The target is elongation factor 1-beta from Candidatus Pacearchaeota, possibly one domain of it, and the binder is a nanobody.

Target sequence, numbered sequentially: MIIAQLKVMPSSPEDDLTKIESNVTKKLEELEAKLHKNERQPIAFGLNALIFTILWPDKRSLDIVEEEIAKIDNVQSAEIIDARRAVG
Starting nanobody, also numbered sequentially rather than by an antibody scheme: QVKLQESGGGLVQPGGSLRLSCASSVPGVRFFVTGWYRQAPGKQRELVAGIFSNGQILYADSVKGRFTISRDDAKNTVFLQMNSLTTEDTAVYYCNALELLRRYIPQYWGQGTQVTVSS

A model of the two together, with the target as the first chain:
Amino acid sequence: MIIAQLKVMPSSPEDDLTKIESNVTKKLEELEAKLHKNERQPIAFGLNALIFTILWPDKRSLDIVEEEIAKIDNVQSAEIIDARRAVG
Amino acid sequence: QVKLQESGGGLVQPGGSLRLSCASSVPGVRFFVTGWYRQAPGKQRELVAGIFSNGQILYADSVKGRFTISRDDAKNTVFLQMNSLTTEDTAVYYCNALELLRRYIPQYWGQGTQVTVSS
Repeated sequence: MIIAQLKVMPSSPEDDLTKIESNVTKKLEELEAKLHKNERQPIAFGLNALIFTILWPDKRSLDIVEEEIAKIDNVQSAEIIDARRAVG
Repeated sequence: QVKLQESGGGLVQPGGSLRLSCASSVPGVRFFVTGWYRQAPGKQRELVAGIFSNGQILYADSVKGRFTISRDDAKNTVFLQMNSLTTEDTAVYYCNALELLRRYIPQYWGQGTQVTVSS
């Protein structure tokens, strides 16, 4: 298992963060990722980065996560910013 | 190196106008958002206005209807037109730009320009 952090940037400070979080969580479940937690990090100009900590199967590339999450409405960018193997 | 240079601050009477400029040493298209914060003595720095790469604009409630943010991509410059100024607008105004890079989100700050509204 891989423990990864996904950073999602909304496209606008006016975007409904709860709706974006819900849509990302739903897509992560469809991709068979296990969501450990999500956090909001204030940046500037009313923007928050959304940080999702996920468990991901070793055999699958994390690129599919970035690609699929970036397609979600009101997502400006989706990037894996940290990825580590779970011990064991 | 990214550098932001503010200009246009000064002393003005209540009801007056000023236009601030923020010139960037790099093409402004690199920034996801560029805008203005201000800090009055003894107060926290606060957002004034921002203009996003997609053209969306954000204003603090305290300045809506009086301030207008705009940009000129040919000049790599963002402007803040400030009308109907009051003593409450007295502050150092800072240009701030945010870039979305692959692993981090750098912010760039200008040195600030003083706006003083006084009778």

Every structure and every binding effect described here is inferred by computation; none has been observed in an experiment.

### L98W

L98 sits in the binder's CDR3, where its side chain rests against I43 of the target. The edit replaces it with a much larger aromatic. Categorise L98W: affinity-enhancing, affinity-reducing, or affinity-neutral.

Affinity-reducing, by prediction, so the baseline remains the starting design. The model cannot place W98 reliably against the target, and the contact with I43 is no longer dependable. Tryptophan is probably too bulky for the space that leucine fills.

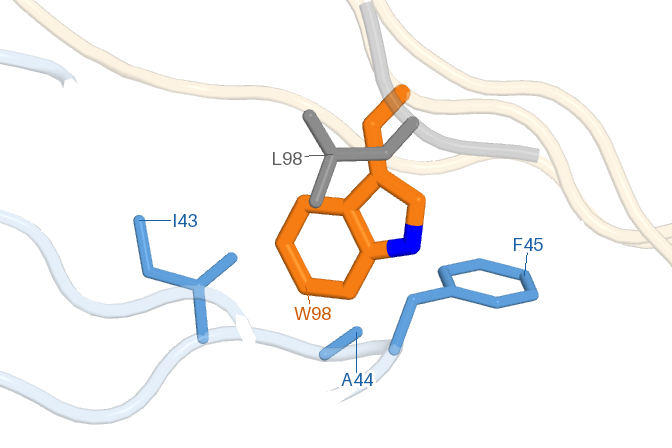
Close-up of L98W with target residues I43, A44 and F45; the old side chain is gray, the new one orange and the target's residues blue. Dashes in these pictures mark polar contacts in a single prediction; the description keeps to bonds found in a majority of the models.

### L98F

The same CDR3 leucine, still touching the target's I43, now becomes phenylalanine, an aromatic smaller than tryptophan. I only have budget for variants that improve binding. Does L98F qualify?

It doesn't; predicted binding goes down, and the baseline stands. Yet F98 is modelled against I43, A44, F45 and L47 of the target, more residues than leucine reaches. The contacts alone don't explain the loss; the larger ring may fit at some cost that they don't show.

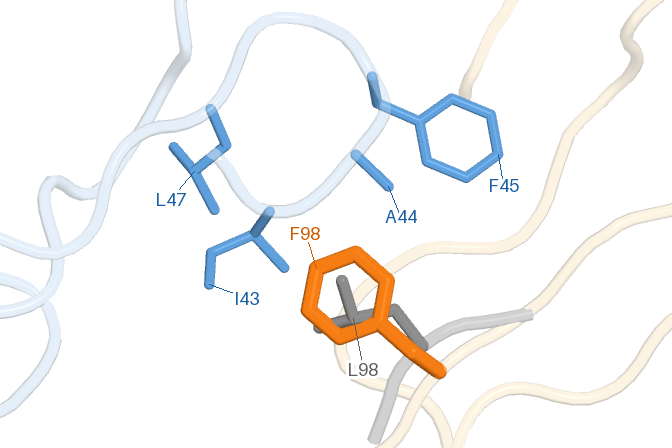
Close-up of L98F with target residues I43, A44, F45 and L47.

### R102K

R102, also in CDR3, lies against the target's E79, pairing a positive side chain with a negative one. Lysine keeps the charge but has a different, slimmer end group. Would you expect R102K to help this binder engage the target?

No, engagement seems unaffected in the prediction, and the baseline is kept. K102 makes only slight contact with K7, E79 and I81 of the target. The retained positive charge near E79 plausibly makes up for the looser fit.

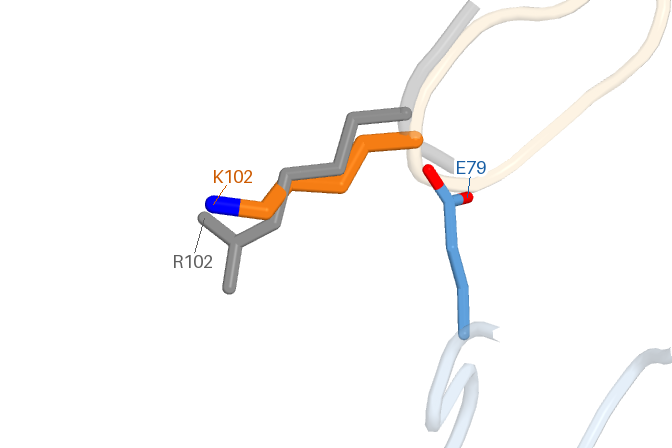
Close-up of R102K with target residue E79.

### N96R

N96 is a small polar residue in CDR3 that leans on the target's F45. The edit puts a long, positively charged side chain there. True or false: with N96R, the binder no longer binds the target as well as the baseline.

False; it is predicted to bind better, and this variant becomes the new baseline. R96 still lies against F45, and elsewhere the binder's L100 gains contact with the target's Q76. Arginine's longer side chain can probably cover more of the phenylalanine than asparagine can.

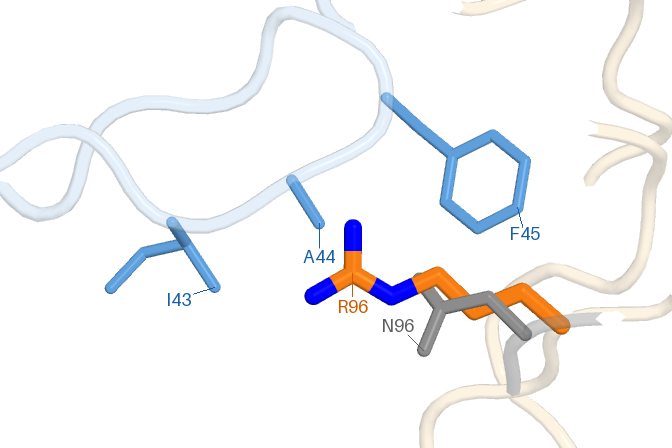
Close-up of N96R with target residues I43, A44 and F45.

### Q56L with R103G

Two edits arrive together. In CDR2, Q56 hydrogen-bonds to S12 of the target and becomes leucine. In CDR3, R103 uses its backbone, not its side chain, to hydrogen-bond to the target's E79, and becomes glycine. Is the Q56L, R103G variant going to bind the target worse?

No, better, according to the model, and both edits join the baseline. L56 trades the hydrogen bond for contact with S12 and P13, while G103 keeps its backbone bond to E79. Leucine's greasy side chain likely suits the proline, and position 103 seems able to do its job without a side chain. The pair is tested only as a pair, so neither edit can claim the gain.

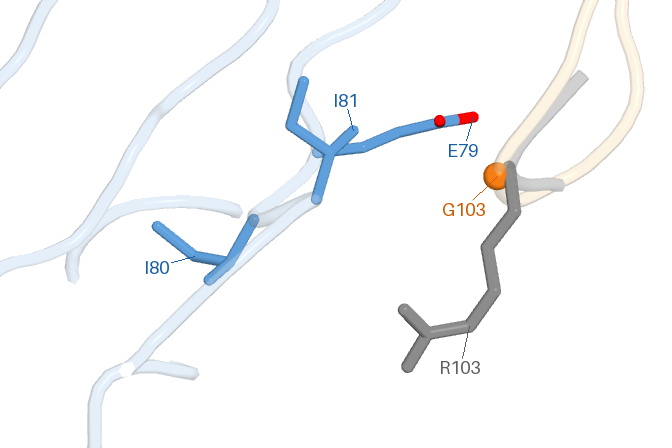
Close-up of R103G with target residues E79, I80 and I81.

### L58P with L98Q

L58, in CDR2, only grazes P13 and F45 of the target; here it becomes proline. L98, which in this baseline touches A44 and F45, becomes glutamine, similar in length but polar. Categorise L58P with L98Q: affinity-enhancing, affinity-reducing, or affinity-neutral.

Affinity-reducing, and by a large predicted margin; neither edit is carried forward. Q98 does form hydrogen bonds to the backbone of I43 and A44, and binder residues F52 and N54 pick up contacts of their own. These don't rescue the variant. A polar side chain in an oily spot is a likely cost, but the proline may share the blame.

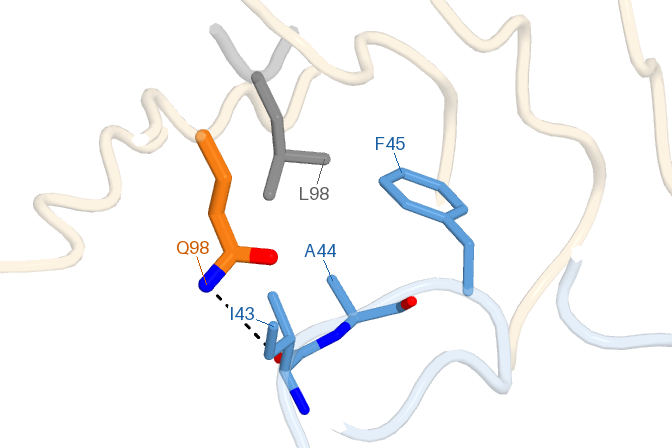
Close-up of L98Q with target residues I43, A44 and F45.

### R96N with G103R

This variant restores two starting residues while keeping L56. R96 lies against the target's F45, and G103 offers its backbone hydrogen bond to E79. I only have budget for variants that improve binding. Do R96N and G103R qualify?

They don't; predicted binding goes down, and the baseline keeps R96 and G103. N96 still meets F45, and R103 even adds a side-chain hydrogen bond to the backbone of I80. Meanwhile, L56 loses S12, and L98 loses A44 and F45. The shorter asparagine probably covers F45 less well, though the two edits cannot be separated here.

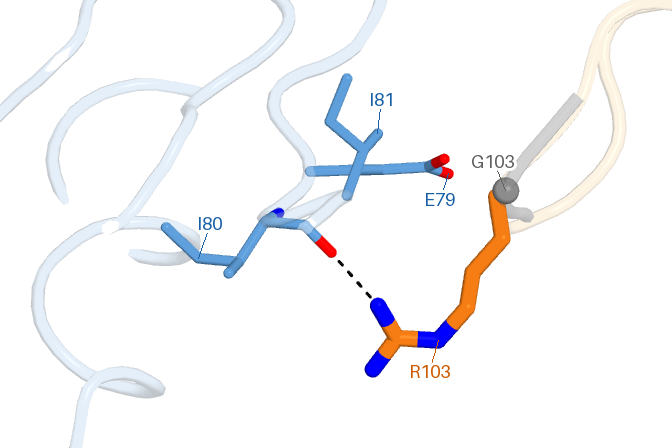
Close-up of G103R with target residues E79, I80 and I81.

### V33L

V33 sits in CDR1 with its side chain against the target's F45. Leucine is just as oily and only one carbon larger. Would you expect V33L to help this binder engage the target?

No, it should hinder engagement, and the predicted drop is large; V33 stays. L33 still touches F45, but its neighbours suffer: F52 loses L47, L56 loses P13 and L98 loses A44. The extra bulk seems to be more than this tight spot accepts.

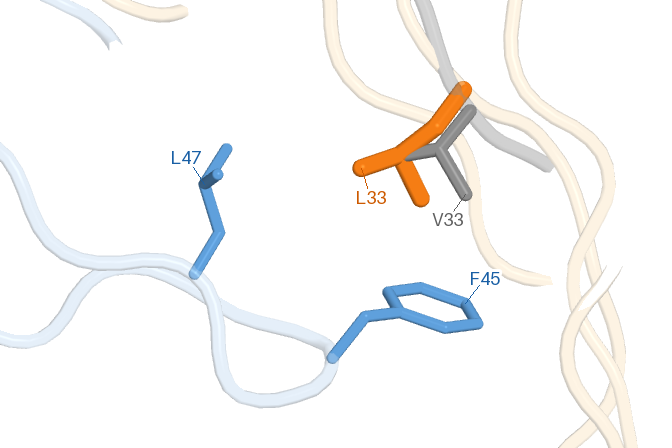
Close-up of V33L with target residues F45 and L47.

### G50D with Y104D

G50, in CDR2, lies at the edge of the target's F45, and Y104, in CDR3, is in marginal contact with K7. Both become aspartate, small and negatively charged. True or false: with G50D and Y104D, the binder no longer binds the target as well as the baseline.

True, it is predicted to bind far less well, and neither edit is kept. The model settles on no dependable position for either aspartate, so even the appealing idea of D104 meeting the positive K7 finds no support. A charge at position 50, beside a phenylalanine, is a plausible problem, but the variant doesn't show which edit does the damage.

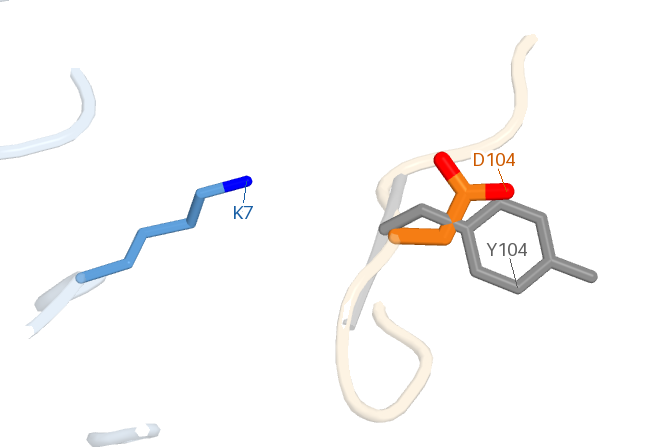
Close-up of Y104D with target residue K7.

### V33I

Back at V33, which touches the target's F45, the edit is now isoleucine: the same size as leucine, but branched close to the backbone as valine is. Is the V33I variant going to bind the target worse?

Yes, worse, in the prediction, though the drop is not as severe as with leucine; V33 remains in the baseline. I33 reaches both F45 and L47, while L56 loses its contact with P13. As with leucine, the added size probably disturbs more than it contributes.

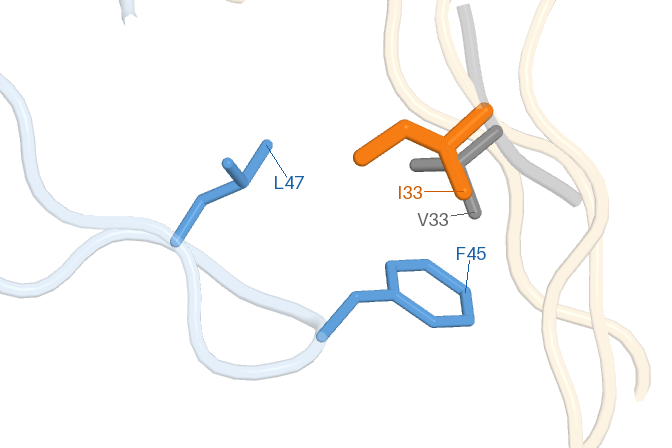
Close-up of V33I with target residues F45 and L47.

### Y104G

Y104 is a large aromatic residue in CDR3, yet it makes only passing contact with the target's K7. The edit removes the side chain altogether. Categorise Y104G: affinity-enhancing, affinity-reducing, or affinity-neutral.

Affinity-enhancing, by prediction, and G104 enters the baseline. The glycine comes only marginally close to K7 and E79, so the contacts say little about where the gain comes from. Perhaps a bulky ring that does so little here is better absent.

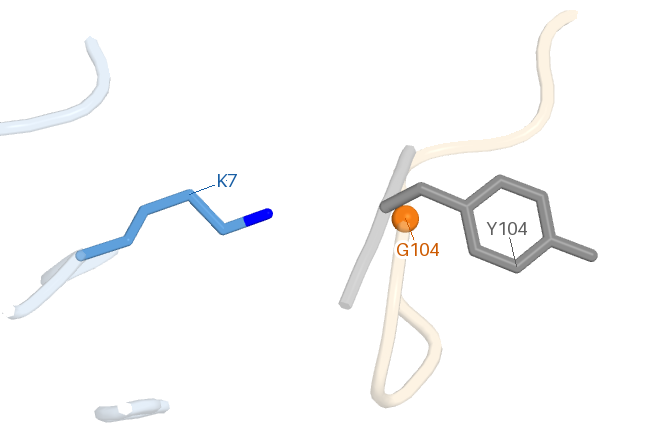
Close-up of Y104G with target residue K7.

### G35I

G35, in CDR1, has no side chain and skirts the target's F45. Isoleucine would bring a bulky, oily group. I only have budget for variants that improve binding. Does G35I qualify?

It doesn't; predicted binding falls a long way, and G35 is retained. I35 itself gains just a light touch on A44 and F45. Around it, V33 loses F45, and Y37 loses both its contact with F45 and its hydrogen bond to that residue's backbone. I105 gains K7, which is little compensation. The new bulk probably pushes better partners off the phenylalanine.

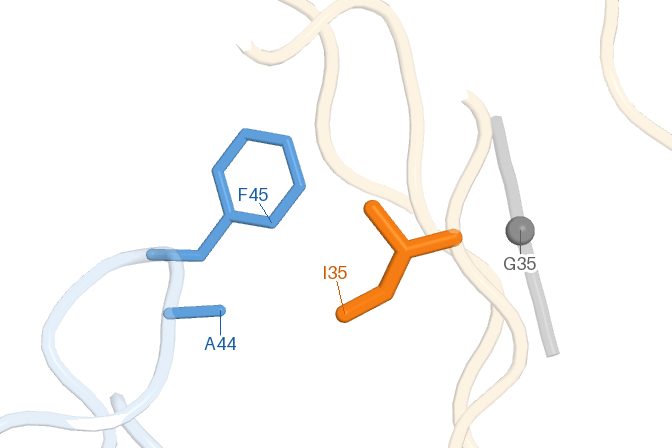
Close-up of G35I with target residues A44 and F45.

### T34N

T34 is a CDR1 residue at the fringe of the target's F45. Asparagine is also polar and only slightly larger. Would you expect T34N to help this binder engage the target?

No, engagement seems unaffected in the model, and the baseline keeps T34. N34 stays at the same fringe. Oddly, L98 loses its contacts with A44 and F45, and the contacts don't explain why that costs nothing. At position 34 itself, one small polar residue simply replaces another.

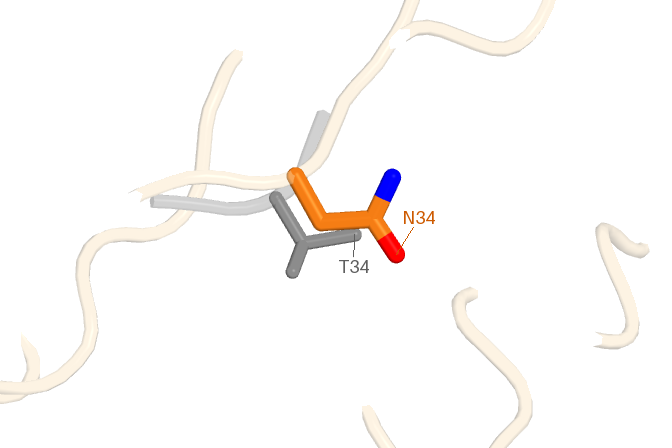
Close-up of T34N, where no target residue is close enough to be drawn.

### G35V with G50N

Two glycines near the target's F45 gain side chains at once: G35 in CDR1 becomes valine, and G50 in CDR2 becomes asparagine. Each glycine has only slight contact with F45. True or false: with G35V and G50N, the binder no longer binds the target as well as the baseline.

True, it binds far less well in the prediction, and both glycines stay. V35 now presses against F45, but N50 finds no lasting contact. Y37 loses its hydrogen bond to the backbone of F45, and L98 loses A44. Added bulk at one or both sites likely crowds the residues around F45; the variant can't say which edit matters more.

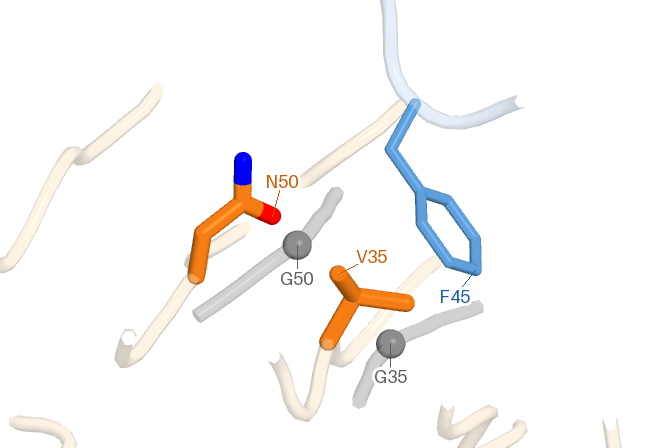
Close-up of G35V and G50N with target residue F45.

### G50L

Now G50 changes alone, from a glycine just brushing the target's F45 to an oily leucine. Is the G50L variant going to bind the target worse?

Yes, and much worse, by prediction; G50 stays in the baseline. L50 does settle against F45, and L58 gains P13 and E14. In exchange, L56 loses those same two residues, and L98 loses A44. A side chain of this size appears to take space that neighbouring residues need.

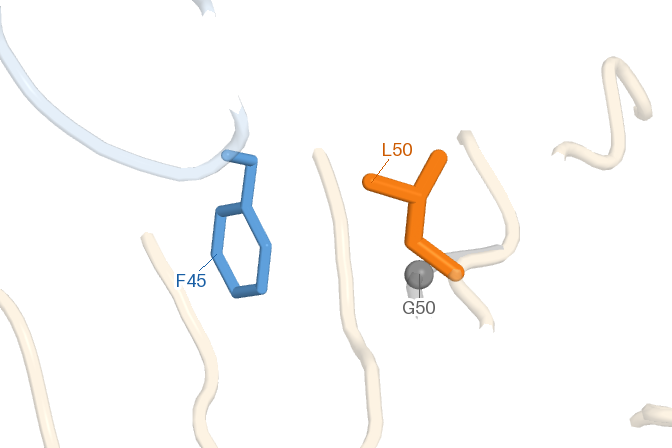
Close-up of G50L with target residue F45.

### L98F, on the newer baseline

L98F returns in a changed setting, where L98 touches the target's A44 and F45. Categorise L98F here: affinity-enhancing, affinity-reducing, or affinity-neutral.

Affinity-reducing again, by prediction, and L98 is kept. F98 once more meets I43, A44, F45 and L47, while L56 loses E14. The wider contact still doesn't pay off, which suggests that leucine's size matters more here than the number of residues reached.

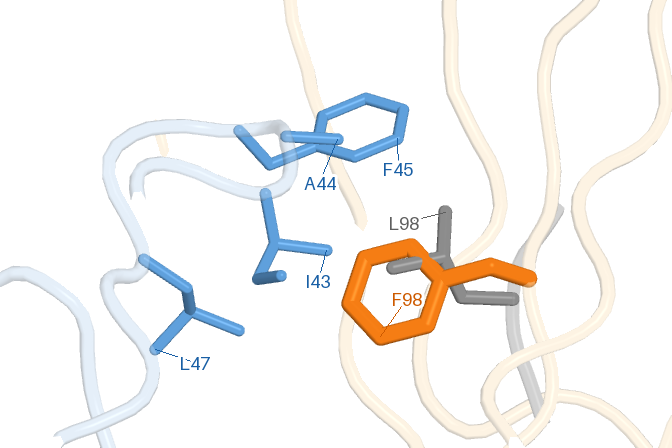
Close-up of L98F with target residues I43, A44, F45 and L47.

### L100H

L100, in CDR3, lies against M9 and Q76 of the target. Histidine is polar and can hydrogen-bond. I only have budget for variants that improve binding. Does L100H qualify?

It doesn't; predicted binding drops sharply, and L100 stays. H100 gains a hydrogen bond to Q76 but gives up M9. The losses spread: R102 lets go of E79, G103 loses its backbone bond to E79, and I105 loses I43. Swapping an oily side chain for a polar one beside methionine is probably a poor trade.

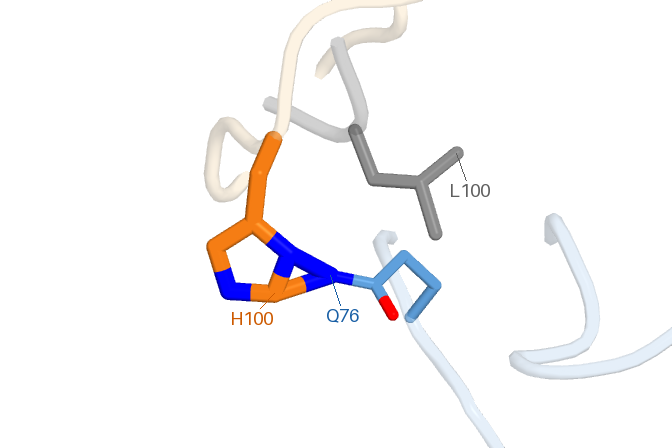
Close-up of L100H with target residue Q76, the old binder laid onto the new pose.

### L100Y with G103A

L100, still touching the target's M9 and Q76, becomes tyrosine, while G103, whose backbone hydrogen-bonds to E79, becomes alanine. Would you expect L100Y with G103A to help this binder engage the target?

No, it should hinder engagement, according to the model, and the baseline is unchanged. Y100 keeps both M9 and Q76, but A103 loses the hydrogen bond and merely skims E79. That lost bond is a likely contributor, though tyrosine's bulk may matter too.

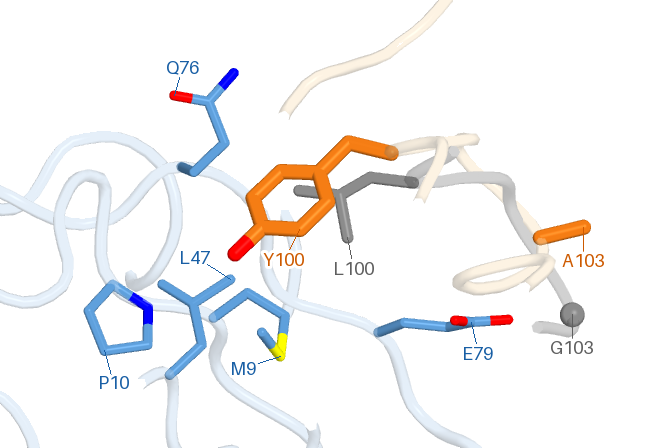
Close-up of L100Y and G103A with target residues M9, P10, L47, Q76 and E79.

### What this target wants from a binder

The overall best design carries Q56L, N96R, R103G and Y104G, and is predicted to bind far better than the start.

Final nanobody: QVKLQESGGGLVQPGGSLRLSCASSVPGVRFFVTGWYRQAPGKQRELVAGIFSNGLILYADSVKGRFTISRDDAKNTVFLQMNSLTTEDTAVYYCRALELLRGGIPQYWGQGTQVTVSS

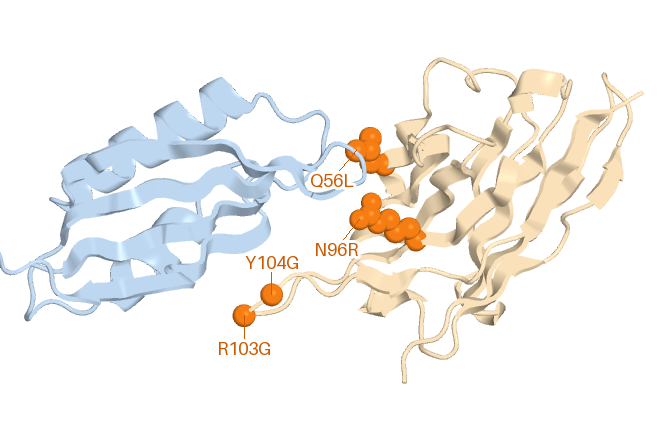
The whole final complex, with the target pale blue, the binder pale orange, and the side chains that differ from the start shown as orange spheres.

The predictions favor a binder built around the target's F45. V33, Y37, L47, R96 and L98 all meet it, and this centre tolerates little change. Position 33 favors valine over larger aliphatics. Position 98 favors leucine: both aromatics lose, and glutamine also fares badly, though only alongside L58P. Position 96 favors a long arginine over asparagine.

Glycine looks best at 50, where leucine alone is costly, and at 35, where isoleucine is. Contact with F45 doesn't redeem a side chain that displaces its neighbours.

Around this centre, position 100 favors an oily leucine against M9 and Q76; histidine is a poor substitute, and tyrosine is doubtful, having been tried only with G103A. Leucine at 56 suits the stretch from S12 to E14, but its benefit was never separated from that of R103G. Glycine at 103 keeps a backbone bond to E79, again without separate proof of its value. Position 104 favors glycine over tyrosine. At 102, a positive charge facing E79 and E66 seems useful, and lysine does about as well as arginine.

F32, F52 and I105 also make oily contacts in the final model, but they were never varied, so their importance is inferred from contacts alone. The broad advice is to keep oily side chains of modest size near F45, place positive charge by the acidic residues, and avoid adding bulk where glycine already fits.